The target is a bacterial galactoside O-acetyltransferase.

Target sequence: MKRWARNAFFPAWRVHLLRWCGYRIGRDVYIADDILIAEELEDKGNLTIGDRVSMAPRVTLVLSSHPNESRIRDFAPVKRAPIVIEPDVWLGAGVVVLPGVTIGRGAVVGANSVVTQDVPPLHVVAGQPARTIRVLTPPTGWS

Starting binder: SEDLHFKSPRELAMNLFYFMQDMEHSDDPDRDARILVAFMETILRLAEDGVISPDEADEYLRFLAKEISAYDPDYEDDAREVLERMRRFRRQ

Predicted structure:
Amino acid sequence: MKRWARNAFFPAWRVHLLRWCGYRIGRDVYIADDILIAEELEDKGNLTIGDRVSMAPRVTLVLSSHPNESRIRDFAPVKRAPIVIEPDVWLGAGVVVLPGVTIGRGAVVGANSVVTQDVPPLHVVAGQPARTIRVLTPPTGWS
Amino acid sequence: SEDLHFKSPRELAMNLFYFMQDMEHSDDPDRDARILVAFMETILRLAEDGVISPDEADEYLRFLAKEISAYDPDYEDDAREVLERMRRFRRQ
């Protein structure tokens, strides 16, 4: 039986194919297993991922969602809005990011957090919903 | 699954991405390799129909041929045949 040599021979295939999907993805980005980008196929892929972003497994990026046949469809506030993940961001495993969120440069999102609003640069946030737990202090000359 | 019909290059790319992501958990590698070849054939048809540029199609066909050869060498010749058809198309 032939063996799949997945990670040893095909680095960055996820990023390669995601760029072909129309998402704007910078250099040196790492995206682990089981990413889900939740949107309608016709939603134009309003997702930007900056340079050197690191995403652990099972990250979910929600660009849109719809109640479909739920009877609340007539009065539910459906949201469709871009997600921007700025350079050097680190997303923990199982993080969920909601529509319209910008995650600022160098921010860190703790595992299993739900990000419902923008995260300022260099902030460490965690929880459901995510809240700031500390702010990183970079060395002089970092930017 | 053998009948790959997509409305747009973006739809094809998204389906290919999630298919390849799920291959890690697959228990039928020969079927998976055949589906990857079917994706290659669809990309060639889109290029012949002017839906995607020949340069873009060639890039993705070369990518998939490399992945197929590493995943299941029994399908290497099938993938190479699609690449040769793409090159023949580009010379016109």
């Amino acid at each position: 039986m032939k063996r799949w040599a997945r990670n040893a021979f095909f680095p960055a295939w996820r990023v390669h194919l995601l760029r072909w999907c129309g998402y704007r993805i910078g250099r040196d980005v790492y995206i682990a297993d089981d990413i889900l980008i939740a949107e309608e196929l016709e939603d134009k892929g309003n997702l930007t991922i900056g340079d050197r972003v690191s995403m652990a497994p099972r990250v979910t990026l929600v660009l849109s969602s719809h109640p479909n046949e739920s009877r609340i469809r007539d009065f539910a506030p459906v949201k469709r809005a871009p997600i921007v993940i700025e350079p050097d961001v680190w997303l923990g495993a199982g993080v969920v990011v909601l529509p319209g969120v910008t995650i600022g440069r160098g921010a860190v999102v703790g595992a299993n957090s739900v990000v419902t609003q923008d995260v300022p640069p260099l902030h460490v946030v965690a929880g459901q919903p995510a809240r700031t737990i500390r702010v990183l202090t970079p060395p002089t000359g970092w930017s | 699954s053998e009948d790959l019909h997509f409305k747009s290059p973006r739809e094809l790319a998204m389906n290919l991405f999630y298919f390849m992501q799920d291959m890690e958990h697959s228990d039928d590698p020969d079927r998976d390799a055949r589906i990857l070849v079917a994706f290659m054939e669809t990309i060639l048809r889109l290029a012949e129909d002017g839906v995607i540029s020949p340069d873009e199609a060639d890039e993705y066909l070369r990518f998939l041929a490399k992945e197929i050869s590493a995943y299941d060498p029994d399908y290497e010749d099938d993938a190479r045949e699609v690449l040769e058809r793409m090159r023949r198309f580009r010379r016109q």

All structures and effects described here come from a prediction model rather than measurement, and real binding may differ.

## Step 1: Y71D

Q: The starting binder is the first template. What does Y71D, in helix 3, do to it?

A: The edit is predicted to be severely damaging. Y71 lies against target W4, whereas D71 touches target K2 and the binder shifts. A small, charged side chain probably cannot replace a ring beside tryptophan.

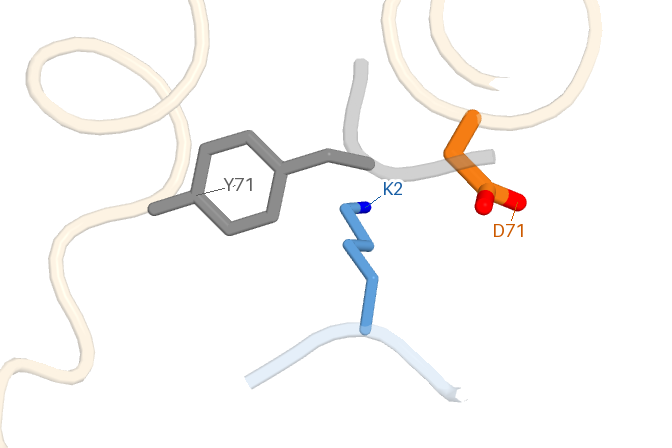
Y71D near target K2, with the old binder overlaid on the new pose, the old side chain gray, the new one orange and target residues blue. In every panel, a dashed line is a polar contact in that particular model; the text follows the consensus of the predictions, so the two can differ.

## Step 2: L16E

Q: How does L16E fare in helix 1?

A: Predicted binding is far weaker. L16 rests on target L17 and W20, and with glutamate the model cannot place the binder confidently. Burying a charge against these greasy residues is likely costly.

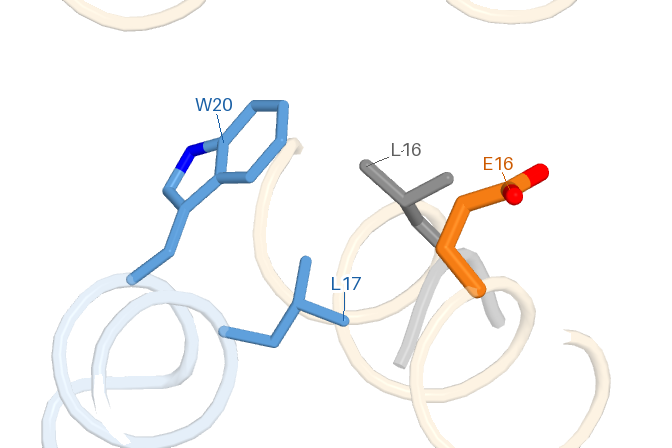
L16E with target L17 and W20.

## Step 3: E59D

Q: What follows from E59D in helix 3?

A: It is predicted to be tolerated. The shorter acid no longer reaches target H16, so that contact appears dispensable.

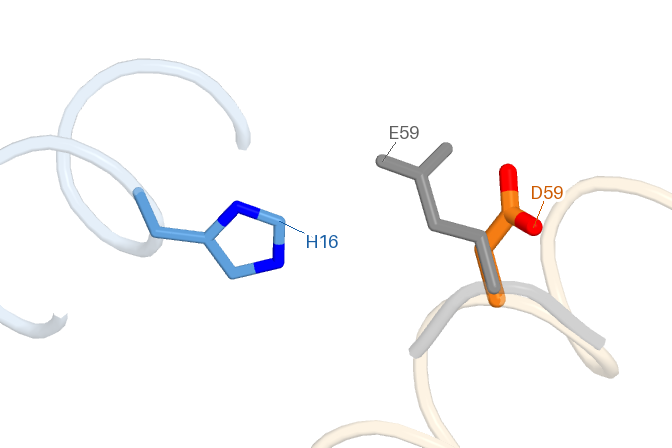
E59D with target H16.

## Step 4: K66R

Q: Does K66R, in helix 3, make a difference?

A: The score is about level. The positive charge is preserved, and neither side chain holds a steady contact with the target.

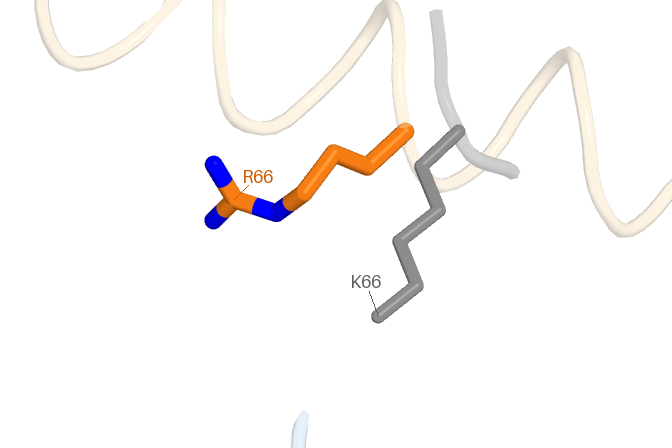
K66R, with no target residue close enough to draw.

## Step 5: P73E

Q: What about P73E, in the loop after helix 3?

A: Predicted binding hardly changes. The proline's contact with target K2 disappears, and the glutamate forms no lasting salt bridge in its place.

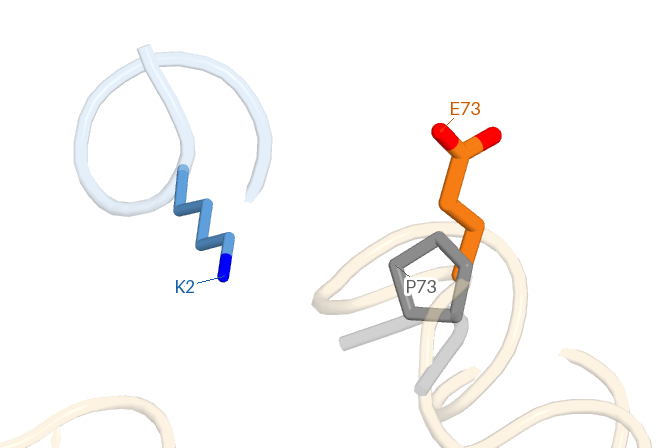
P73E with target K2.

## Step 6: M14K, L16F, A70S

Q: How do M14K and L16F in helix 1 combine with A70S in helix 3?

A: They give a poorer predicted binder. K14 trades methionine's contact with target L41 for a salt bridge to target E39. F16 keeps target L17 but loses W20, and position 70 stays out of contact. The binder shifts, possibly to accommodate the bulkier ring, though no edit can be singled out.

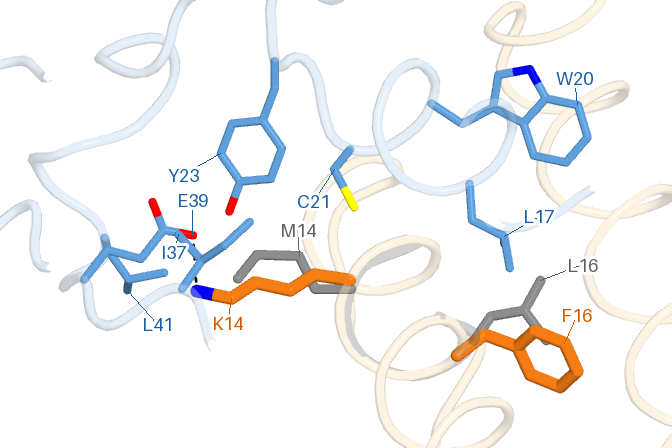
M14K and L16F with target L17, W20, C21, E39 and L41.

## Step 7: R10H, L12V, E67L

Q: What happens with R10H and L12V in helix 1, plus E67L in helix 3?

A: The design is far inferior by the score. R10 forms a salt bridge with target E39 and hydrogen bonds to the target backbone at C21 and L41. Histidine reduces the bridge to a hydrogen bond and loses the L41 bond. V12 still meets target W20 and position 67 stays peripheral, making the lost arginine the likeliest cause.

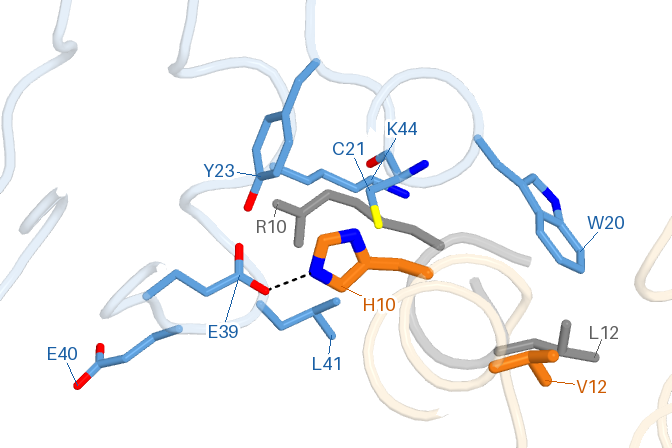
R10H and L12V with target W20, C21, E39, L41 and K44.

## Step 8: E11D, L16I, E56I

Q: How does the template take E11D and L16I in helix 1 with E56I in helix 3?

A: Together they are predicted to be damaging. D11 falls short of target L41, I16 loses target W20, and I56 cannot make glutamate's hydrogen bond to that tryptophan. Each edit removes something, so the cost may be shared.

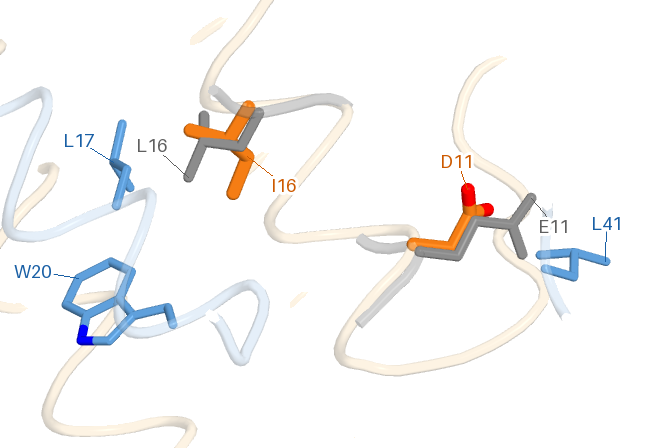
L16I and E11D with target L17, W20 and L41.

## Step 9: A13P

Q: What is the effect of A13P in helix 1?

A: Predicted binding is weaker. Proline still touches target W20 and C21, but binder R10 loses its bond to the target's C21 backbone. Lacking an amide hydrogen, proline may distort the helix.

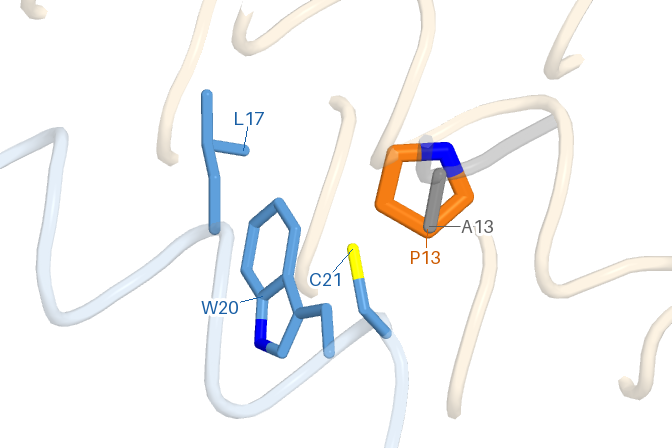
A13P with target L17, W20 and C21.

## Step 10: F17Y, E24L, E56D

Q: Where do F17Y and E24L in helix 1, with E56D in helix 3, leave the design?

A: It is inferior by the score. F17 nestles among target W13, R14, L17, L18 and I35. Tyrosine adds a hydrogen bond to the I35 backbone but loses W13, so its hydroxyl may fit awkwardly. However, L24 also gives up a salt bridge to target R6, and D56 a hydrogen bond to target W20.

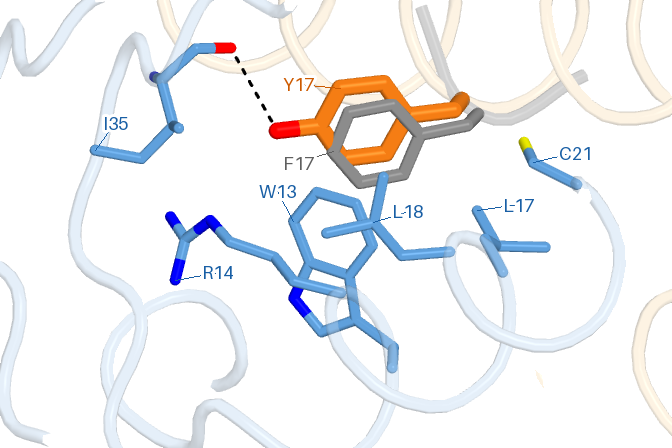
F17Y with target W13, R14, L17, L18 and I35.

## Step 11: Y71H

Q: What does Y71H do in helix 3?

A: This edit is predicted to be tolerated. Histidine retains target W4 and adds target R3. Set beside Y71D, this suggests that a flat ring matters more than tyrosine itself.

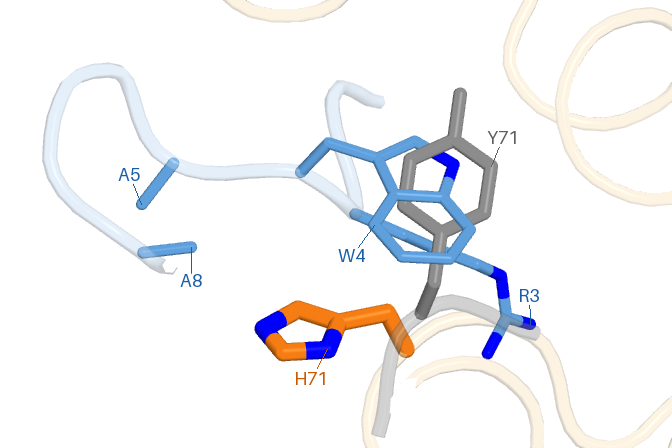
Y71H with target R3 and W4.

## Step 12: D74E

Q: How does D74E play out in the loop after helix 3?

A: Predicted binding stays about the same. The salt bridge to target K2 is lost, so it probably contributes little, as is common for exposed charge pairs.

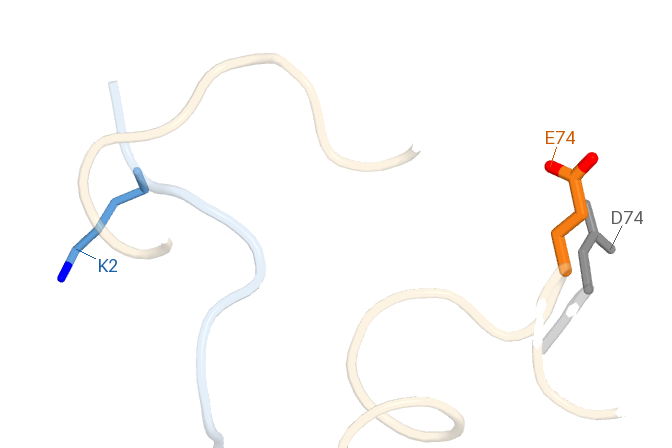
D74E with target K2.

## Step 13: A13H, P29Y, Y71W

Q: What comes of A13H, P29Y and Y71W, in helices 1, 2 and 3 respectively?

A: The result is a poorer predicted binder. Y29 gains target K2, W71 keeps target W4, and H13 keeps target W20 and C21. Binder L12, I43 and E56 lose W20 while E59 and F63 pick it up. Histidine may crowd alanine's site, but the contacts do not settle the cause.

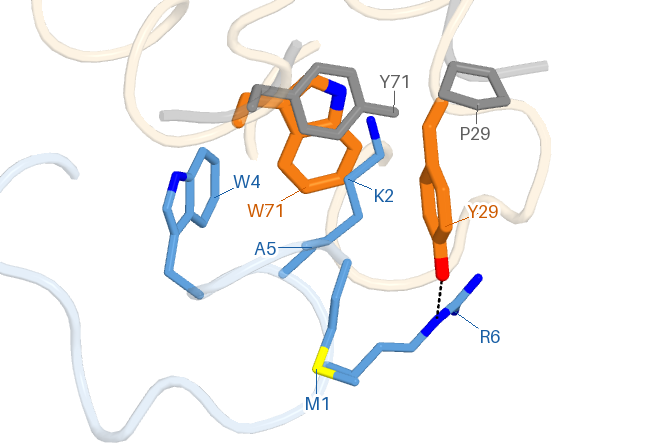
Y71W and P29Y with target M1, K2 and W4.

## Step 14: Y60R

Q: What does Y60R do in helix 3?

A: It is predicted to be advantageous, and becomes the template, which until now has been the starting binder. Y60 touches target H16 and W20, while R60 touches only W20. Binder F63 also gains that tryptophan as L12, I43 and E56 lose it. Arginine can stack its charged end on an aromatic ring, which might explain the gain, though the contacts alone do not.

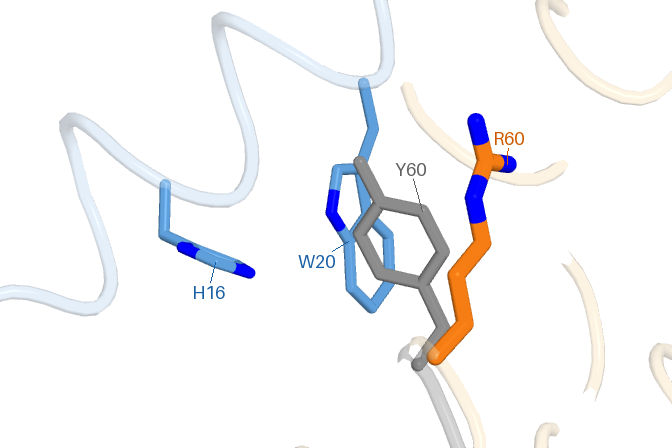
Y60R with target H16 and W20.

## Step 15: M14F, Q21N, A70M

Q: How do M14F and Q21N in helix 1 fare with A70M in helix 3?

A: Predicted binding is weaker than the template's. F14 trades target E39 for Y23 and L41, and M70 reaches target F9. Q21 hydrogen bonds to the target backbone at D34 and I35, whereas the shorter asparagine bonds to target R14 instead. Losing those backbone bonds plausibly contributes.

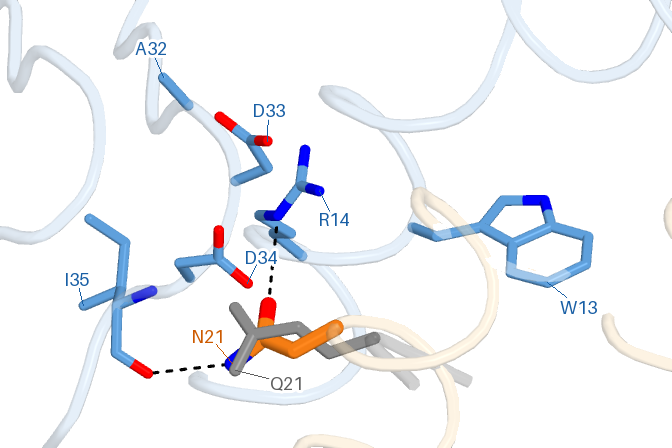
Q21N with target R14, D34 and I35.

## Step 16: R90K

Q: Does R90K, in helix 4, change anything?

A: It leaves the score essentially unchanged. Both residues are positive, and neither engages the target steadily.

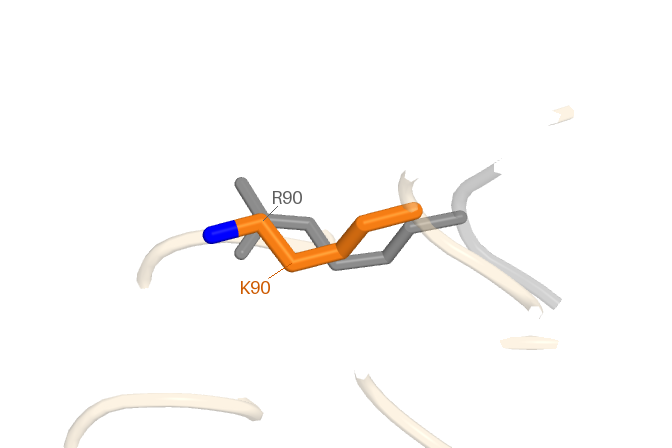
R90K, with no target residue near enough to show.

## Step 17: M14R, T42E, A70L

Q: What results from M14R, T42E and A70L, in helices 1, 2 and 3 respectively?

A: The design is superior by the score, and all three edits join the template. Binder R14 keeps methionine's contacts with target C21 and E39, adding a salt bridge to E39 and hydrogen bonds to target Y23 and the I37 backbone. E42 has no steady contact and L70 only grazes target W4. Arginine is thus the likely contributor, although it is not tested alone. Lysine in step 6 makes the bridge without those extra bonds.

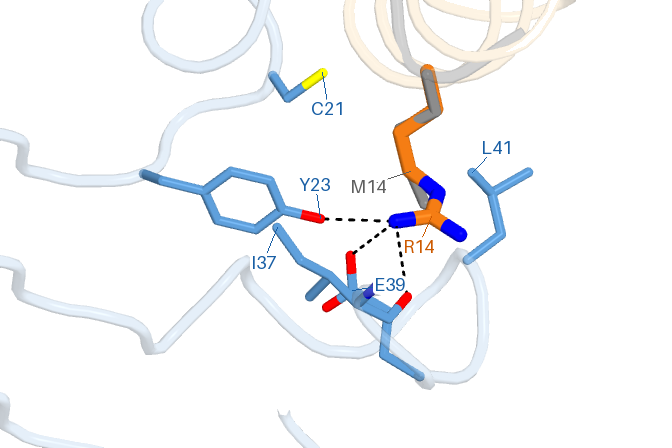
M14R with target C21, Y23, I37 and E39.

## Step 18: F17D

Q: What is the effect of F17D in helix 1?

A: This is a far poorer predicted binder. Of the ring's target partners, aspartate keeps only L17, losing W13, R14, L18 and I35. It probably leaves a largely hydrophobic pocket underfilled and puts a charge inside it.

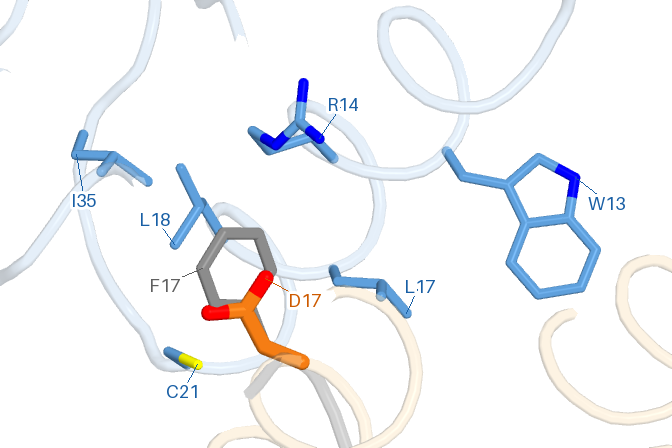
F17D with target W13, R14, L17, L18 and I35.

## Step 19: Q21N, M23F, R60A

Q: How do Q21N and M23F in helix 1 combine with R60A in helix 3?

A: Predicted binding is much weaker. N21 again loses the bonds to the target backbone at D34 and I35. F23 adds target F10 to its W4 contact, A60 offers target W20 only a methyl group, and the binder shifts. The shortened side chains at 21 and 60 are both plausible causes.

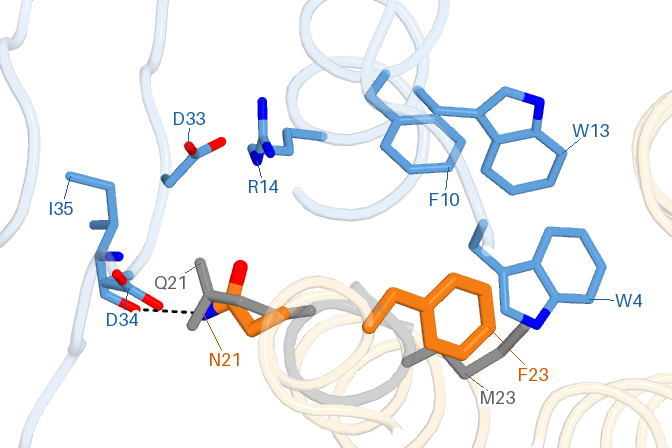
Q21N and M23F with target W4, F10, D34 and I35.

## What this target wants

The best design comes from step 17. It carries M14R, T42E, Y60R and A70L, and is a far better predicted binder than the start, with a confidently modelled interface.

Final binder: SEDLHFKSPRELARNLFYFMQDMEHSDDPDRDARILVAFMEEILRLAEDGVISPDEADERLRFLAKEISLYDPDYEDDAREVLERMRRFRRQ

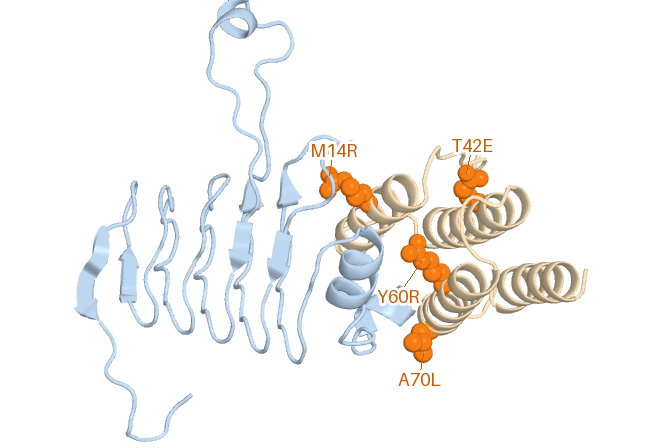
The final complex, with the target pale blue, the binder pale orange and side chains that differ from the start as orange spheres.

Binder helix 1 carries most of the interface. The predictions favor a hydrophobic center, with F17 among target W13, L17, L18 and I35, and L16 and a small A13 against target W20. Around it they favor long polar side chains: arginines at binder positions 10 and 14 for target E39 and the nearby backbone, and Q21 for the target backbone at D34 and I35. The support for these polar residues comes from combined edits, so it is less certain.

On helix 3, the predictions favor R60 against target W20 and a ring at position 71, such as tyrosine or histidine, against target W4. Binder positions 59, 66, 73, 74 and 90 each accept the edit tried. The edits to avoid, by these predictions, are acids at binder positions 16, 17 or 71, proline at 13, and probably shorter side chains at 10 and 21.